Engineer: The target is restriction endonuclease subunit S from Bacilli, possibly a single domain of it.

Target sequence: MLLKNNSENLRCSQVFRLIGHILGTGTWEQRKLLEIADRLSKSSNSENLAHVEYADIISGEGRLKSESLIQKRTDSRSGIQFVAQNVLYGKLRPYLNNWLFPNFPGIAVGDFWVFQAKKGIFAPFLYALIQSPKYQQVANISTGTKMPRSDWKKVSGIHFEVPIEFNEQRKIGHFFLRLDSLIAANEQVPKLVIKIVKNFLANSLHLN

Starting minibinder: MKVKVVLFSDEEFVFALVIVMGGEIEIPIEIGEKNEESEERLREIVRRAREKYGAENVEVYEPDYPSIAKE

This is the structural model for those sequences.
């Protein structure tokens, strides 16, 4: 995908390697998604937990809409229970880009996968991986329907390059979360930077 | 050619991006523990960019480091 800025005609035509510069020195190993994350399935309808559905999420930005931050009174709908630092991924029409990294516990209502990072995996790093082009390419494999769902068998088998050292995962995770925070605050970091970094991460993980 | 340097941080790390536009896109990414050494490296990154591309071609975006951007 080419990145454009109307005032500058920017093009993201080249891949920059993230390995070594982002992480310093370190060894990476290839891991399947199912080896680095658990997909949770515990159901709950507790009225005391916040409920999150697709309509609450700002597409592609991984944050809740302002009106959704004003919680409703009671909600008894069933869904998959999550805790802070789980990863929510909207599996129905995955091209809608409904993902979230909550800092609160709740119930994911509707067609979500809820991931919990396995031991040795930094949760924000996992959140960055599910936004990568490598993940998105497989998650968006179409079955020819108007309402496609991501195929868990295919997605769970995606190979990622994962830093062996936990602190290197922390560097990547902190980097992505801070970019999201700056974008949400309408800071001077252009959305172009996010696209470029996502492309670098995907290509670095593929080529290593 | 135009170059954008983005400097930012959180509570533990400092980050720098150098984006070269109009030709080859170059994005050296620096991530370091938040301390005096890494903040000095941010100054060096800005200085090197200005030397290499011309100061008039370098824009610095610095939500967390306005003092570095003016150097």
């Amino acid at each position: 995908m080419l990145l454009k800025n109307n005032s500058e005609n920017l093009r993201c035509s080249q891949v920059f390697r993230l390995i070594g510069h982002i992480l310093g020195t370190g060894t990476w190993e290839q891991r399947k998604l199912l080896e680095i994350a658990d997909r949770l399935s515990k159901s709950s309808n507790s009225e005391n937990l916040a409920h999150v559905e697709y309509a609450d999420i700002i597409s592609g930005e991984g944050r809740l809409k302002s009106e959704s931050l004003i919680q409703k009174r009671t909600d008894s709908r069933s869904g998959i229970q999550f805790v802070a630092q789980n990863v929510l991924y909207g599996k129905l029409r995955p091209y809608l880009n409904n993902w979230l990294f909550p800092n609160f516990p709740g119930i994911a209502v509707g067609d979500f996968w809820v991931f919990q990072a396995k031991k040795g995996i930094f949760a924000p790093f996992l959140y960055a991986l599910i936004q990568s082009p490598k993940y998105q390419q497989v998650a968006n494999i179409s079955t020819g329907t108007k309402m496609p769902r991501s195929d868990w068998k295919k997605v769970s088998g995606i190979h990622f390059e994962v830093p062996i050292e936990f602190n290197e995962q922390r560097k990547i995770g902190h980097f992505f979360l801070r970019l999201d925070s700056l974008i949400a605050a309408n800071e001077q970091v252009p959305k172009l930077v996010i696209k470029i970094v996502k492309n670098f991460l995907a290509n670095s993980l593929h080529l290593n | 050619m135009k170059v954008k340097v983005v400097l930012f941080s959180d509570e533990e790390f400092v980050f720098a991006l150098v984006i070269v536009m109009g030709g080859e896109i170059e994005i050296p990414i620096e991530i370091g523990e938040k301390n005096e050494e890494s903040e000095e490296r941010l100054r060096e990154i800005v200085r090197r960019a200005r030397e290499k591309y011309g100061a008039e071609n370098v824009e610095v975006y610095e939500p967390d480091y306005p003092s570095i951007a003016k150097e």

Analyst: Every structure and binding outcome here is computed, not measured.

Engineer: Is binding better after the binder replacement D64I, or not?

Analyst: It's predicted to be worse. D64, in a loop, forms a salt bridge with target R178. Isoleucine only grazes that arginine, and the pose shifts. Losing the charge pair is the likely cost, so the starting design remains the current lead.

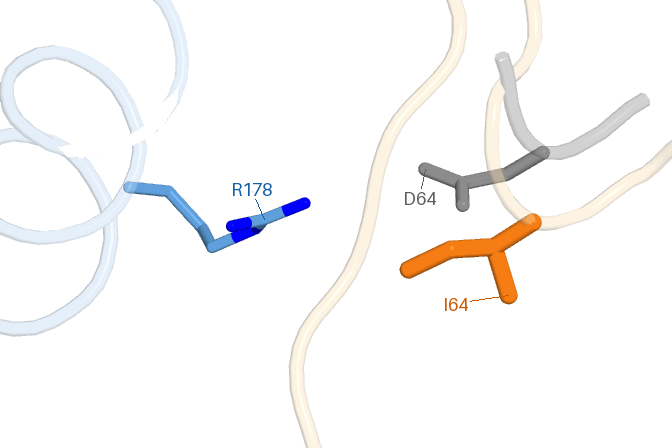
D64I beside target R178, with the old side chain gray, the new one orange and target residues blue. In every panel, a dashed line is a polar contact in that particular model; the text counts only contacts that most of the models share.

Engineer: How does F8Y change affinity for the target?

Analyst: It lowers predicted affinity sharply. F8, on strand 1, nestles against target F175, R178, L179 and L182. With tyrosine, the binder can't be placed reliably. The added hydroxyl may be hard to accommodate in this largely hydrophobic patch.

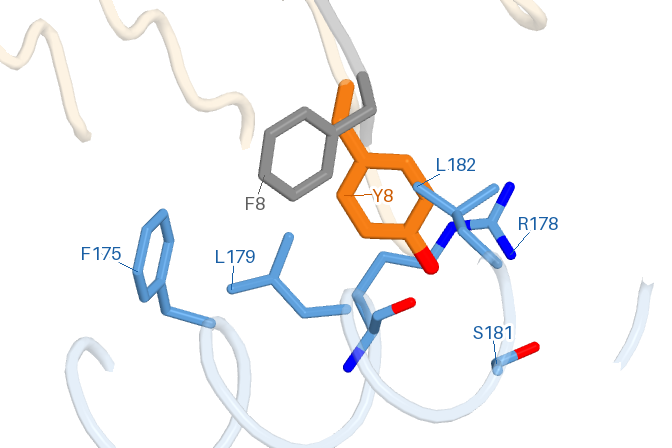
F8Y laid onto the earlier design's pose, with target F175, R178, L179, S181 and L182.

Engineer: Will L17A let the binder engage the target more strongly?

Analyst: Yes, more strongly, by prediction. L17, on strand 2, touches target F175 and V197, while alanine keeps only V197. The pose shifts and new contacts appear: binder P28 meets target L18, binder I29 meets target F200, and binder E33 hydrogen-bonds to target N167. The smaller side chain may let the binder settle into a better fit. L17A joins the current lead.

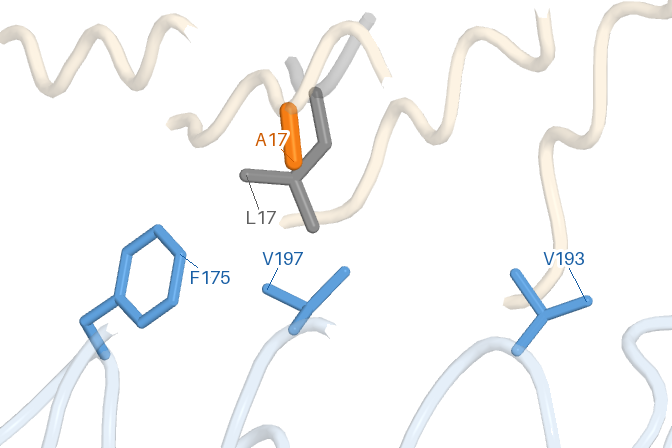
L17A with target F175, V193 and V197.

Engineer: For binding, is the S9P variant an upgrade or a downgrade?

Analyst: A large predicted downgrade. S9, on strand 1, makes a backbone hydrogen bond to target R178, and the proline variant has no dependable bound pose. Proline lacks an amide hydrogen and restricts the backbone, so it probably disrupts the strand geometry behind that bond.

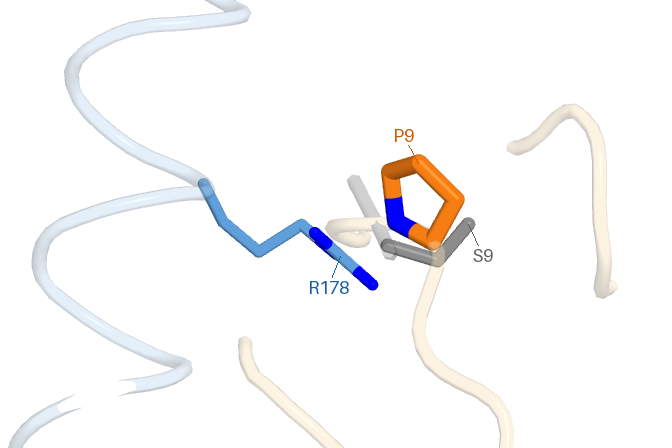
S9P with target R178.

Engineer: True or false: the G22P variant binds less tightly than the current lead.

Analyst: True, it's expected to bind less tightly. Neither residue at this loop position keeps a consistent contact with the target. However, the pose moves, separating binder I27 from target F200 and binder P28 from target L18. The loop may need a conformation that glycine allows and proline doesn't.

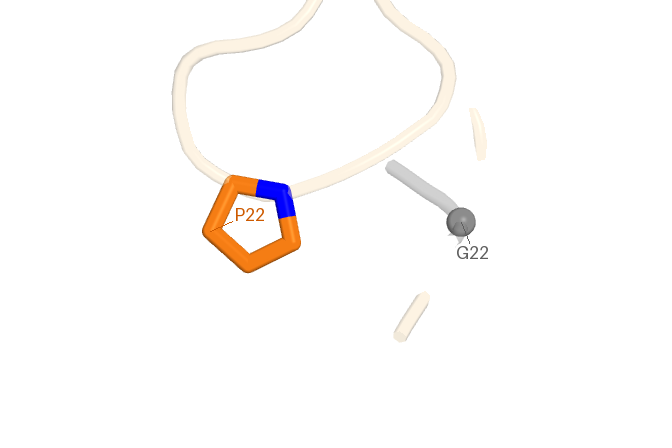
G22P, with the old binder laid onto the new pose and no target residue close enough to draw.

Engineer: Is binding better after E12D, or not?

Analyst: No, modelled binding is worse. Both acids at this loop position form a salt bridge with target R170 and lie against target H174, and binder Y61 even gains contact with target V193. The contacts don't explain the decline.

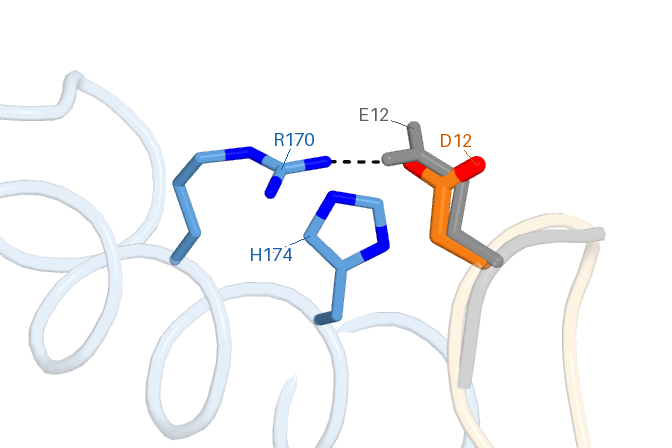
E12D with target R170 and H174.

Engineer: How does G32F change affinity?

Analyst: It probably raises it, according to the predictions. Neither glycine nor phenylalanine at this strand 3 position touches the target consistently, and binder P28 loses target L18, so the contacts don't account for the gain. Phenylalanine generally suits a strand better than glycine and might steady the binder. The current lead now carries L17A and G32F.

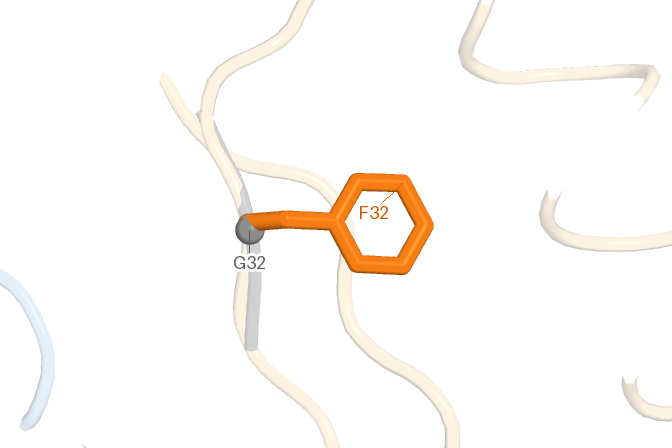
G32F, with no target residue near enough to show.

Engineer: Will I29Q let the binder engage the target more strongly?

Analyst: No, far less strongly in the model. I29, on strand 3, rests against target I22 and F175. Glutamine keeps I22 but loses F175, and its polar amide is probably a poor match for this oily surface.

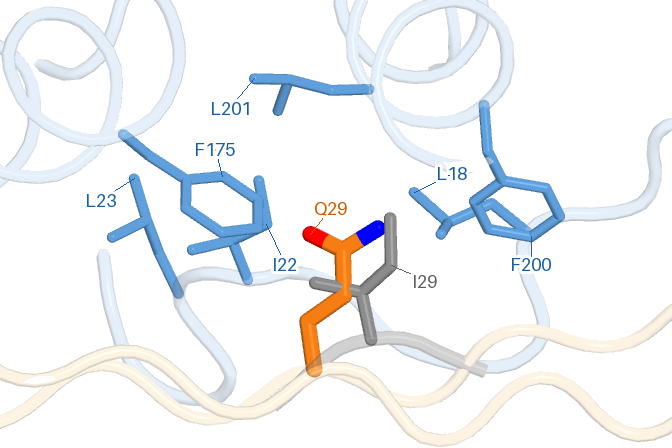
I29Q with target L18, I22, L23, F175, F200 and L201.

Engineer: Is the I19N variant an upgrade or a downgrade?

Analyst: A downgrade in computed binding. Binder I19, on strand 2, leans on target V197. Asparagine holds no lasting contact, and the pose shifts. A short polar side chain seems unable to replace that hydrophobic support.

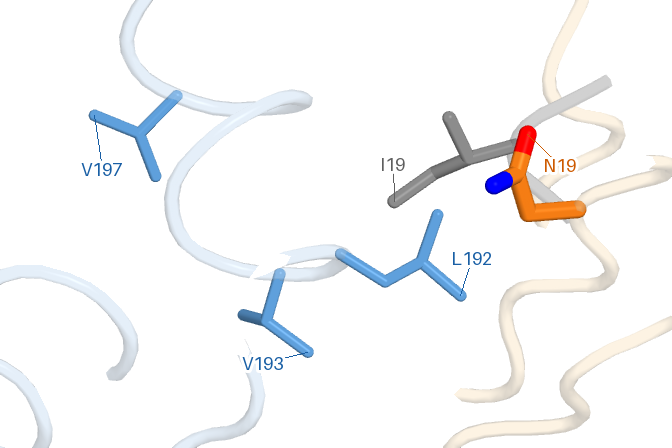
I19N with target L192, V193 and V197.

Engineer: True or false: the D64Q variant binds less tightly than the current lead.

Analyst: True, predicted binding is weaker. The loop's salt bridge to target R178 dwindles to a glancing contact. As the pose shifts, binder D10 comes against R178, while binder I27 loses target I196. Polar glutamine and nonpolar isoleucine both fall short here, suggesting that the negative charge matters.

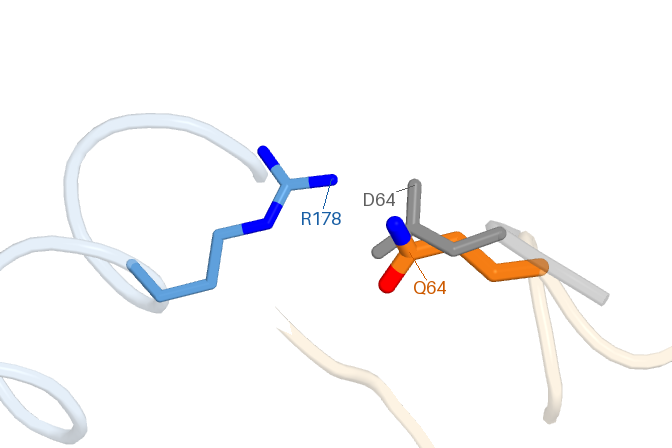
D64Q with target R178.

Engineer: Is binding better after I29F, or not?

Analyst: It's predicted to be worse. On strand 3, the ring keeps target F175 but trades target I22 for target I19 and L201. Taken with I29Q, this suggests that the site prefers isoleucine's size and shape as well as its hydrophobicity.

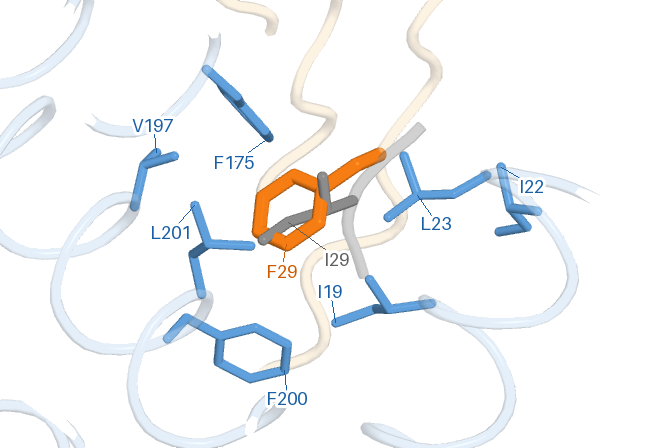
I29F with target I19, I22, L23, F175, V197, F200 and L201.

Engineer: How does E12D change affinity now that the current lead includes G32F?

Analyst: It's expected to lower it greatly. Aspartate retains the salt bridge to target R170 but this time loses target H174. Binder I25 gains a backbone hydrogen bond to target Q14, while binder K4 loses target V193 and binder I27 loses target I196. Glutamate's extra reach may give better geometry in both backgrounds. Losing H174 can't be the whole explanation, since the earlier E12D variant keeps it.

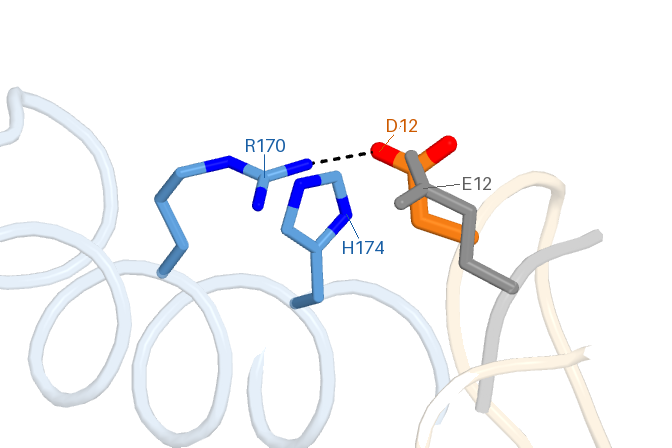
E12D in the binder carrying G32F, with target R170 and H174.

Engineer: Will E33D let the binder engage the target more strongly?

Analyst: No, about as strongly, by prediction. E33, on strand 3, hydrogen-bonds to target N167, whereas the shorter aspartate merely brushes target K171. That bond appears to contribute little. The current lead keeps E33.

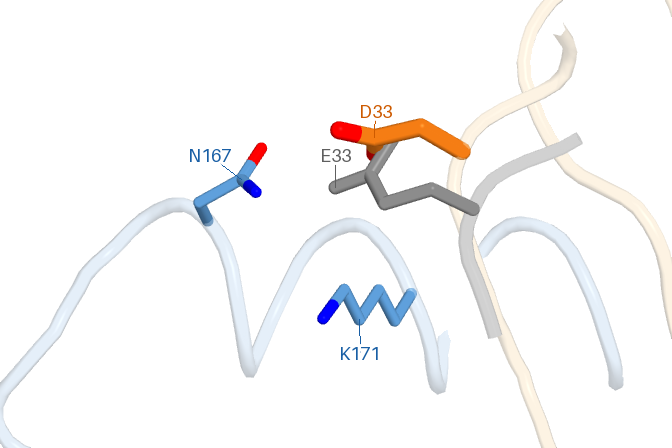
E33D with target N167 and K171.

Engineer: For binding, is the I31F variant an upgrade or a downgrade?

Analyst: A steep downgrade, as modelled. I31, on strand 3, sits against target K171 and F175. Phenylalanine keeps both and also reaches target I22 and L23, but binder I27 loses target I196, and binder E33 loses its bond to target N167. The bulkier ring may disturb the surrounding fit even as it touches more of the target.

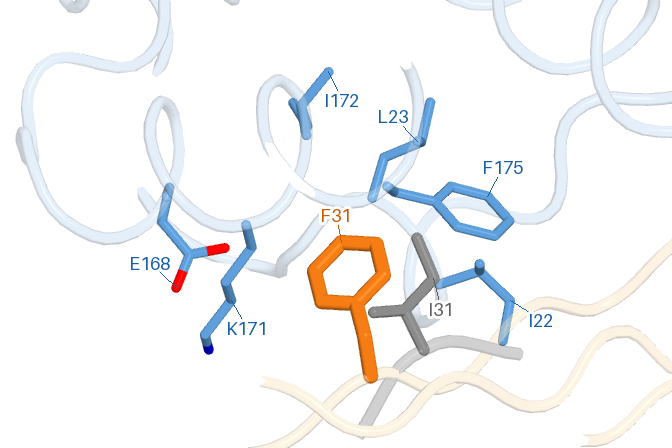
I31F with target I22, L23, E168, K171, I172 and F175.

Engineer: True or false: the E62G variant binds less tightly than the current lead.

Analyst: False; it's predicted to bind more tightly. Glutamate and glycine at this loop position both just skim target Q188, so the contacts offer no clear reason. Added flexibility or the removal of a charge might help. E62G is carried forward.

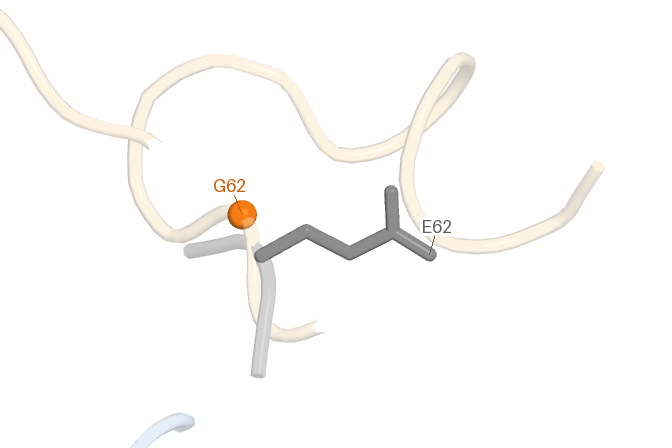
E62G, with no target residue close enough to draw.

Engineer: Which design comes out best overall?

Analyst: The one combining L17A, G32F and E62G. Its predicted binding is far better than the start's, and its interface is modelled with confidence.

Final sequence: MKVKVVLFSDEEFVFAAVIVMGGEIEIPIEIFEKNEESEERLREIVRRAREKYGAENVEVYGPDYPSIAKE

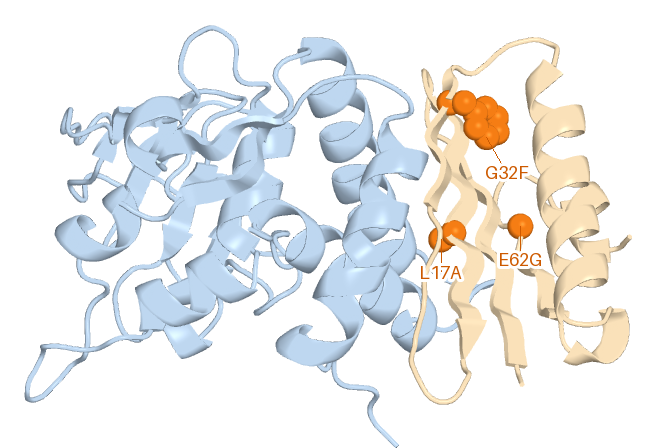
The whole final complex, with the target pale blue, the binder pale orange and side chains that differ from the start as orange spheres.

Engineer: What does this target want from a binder?

Analyst: The predictions favor well-fitted hydrophobic side chains against the target's helices, especially around target F175. That means phenylalanine at binder position 8 and isoleucines at 29 and 31. Facing target V197, they favor isoleucine at binder position 19 and a small alanine at 17. Binder F13 and F15 also line the helix bearing target H174, though no variant tests them.

For polar contacts, they favor binder E12 paired with target R170, and both binder D64 and the backbone of binder S9 engaging target R178. Phenylalanine at binder position 32 and glycine at 62 are preferred too, perhaps for indirect reasons.

On the binder, the predictions argue against proline at 9 or 22, added polarity at 8, 19 or 29, phenylalanine at 29 or 31, a shorter acid at 12, and removing the charge at 64.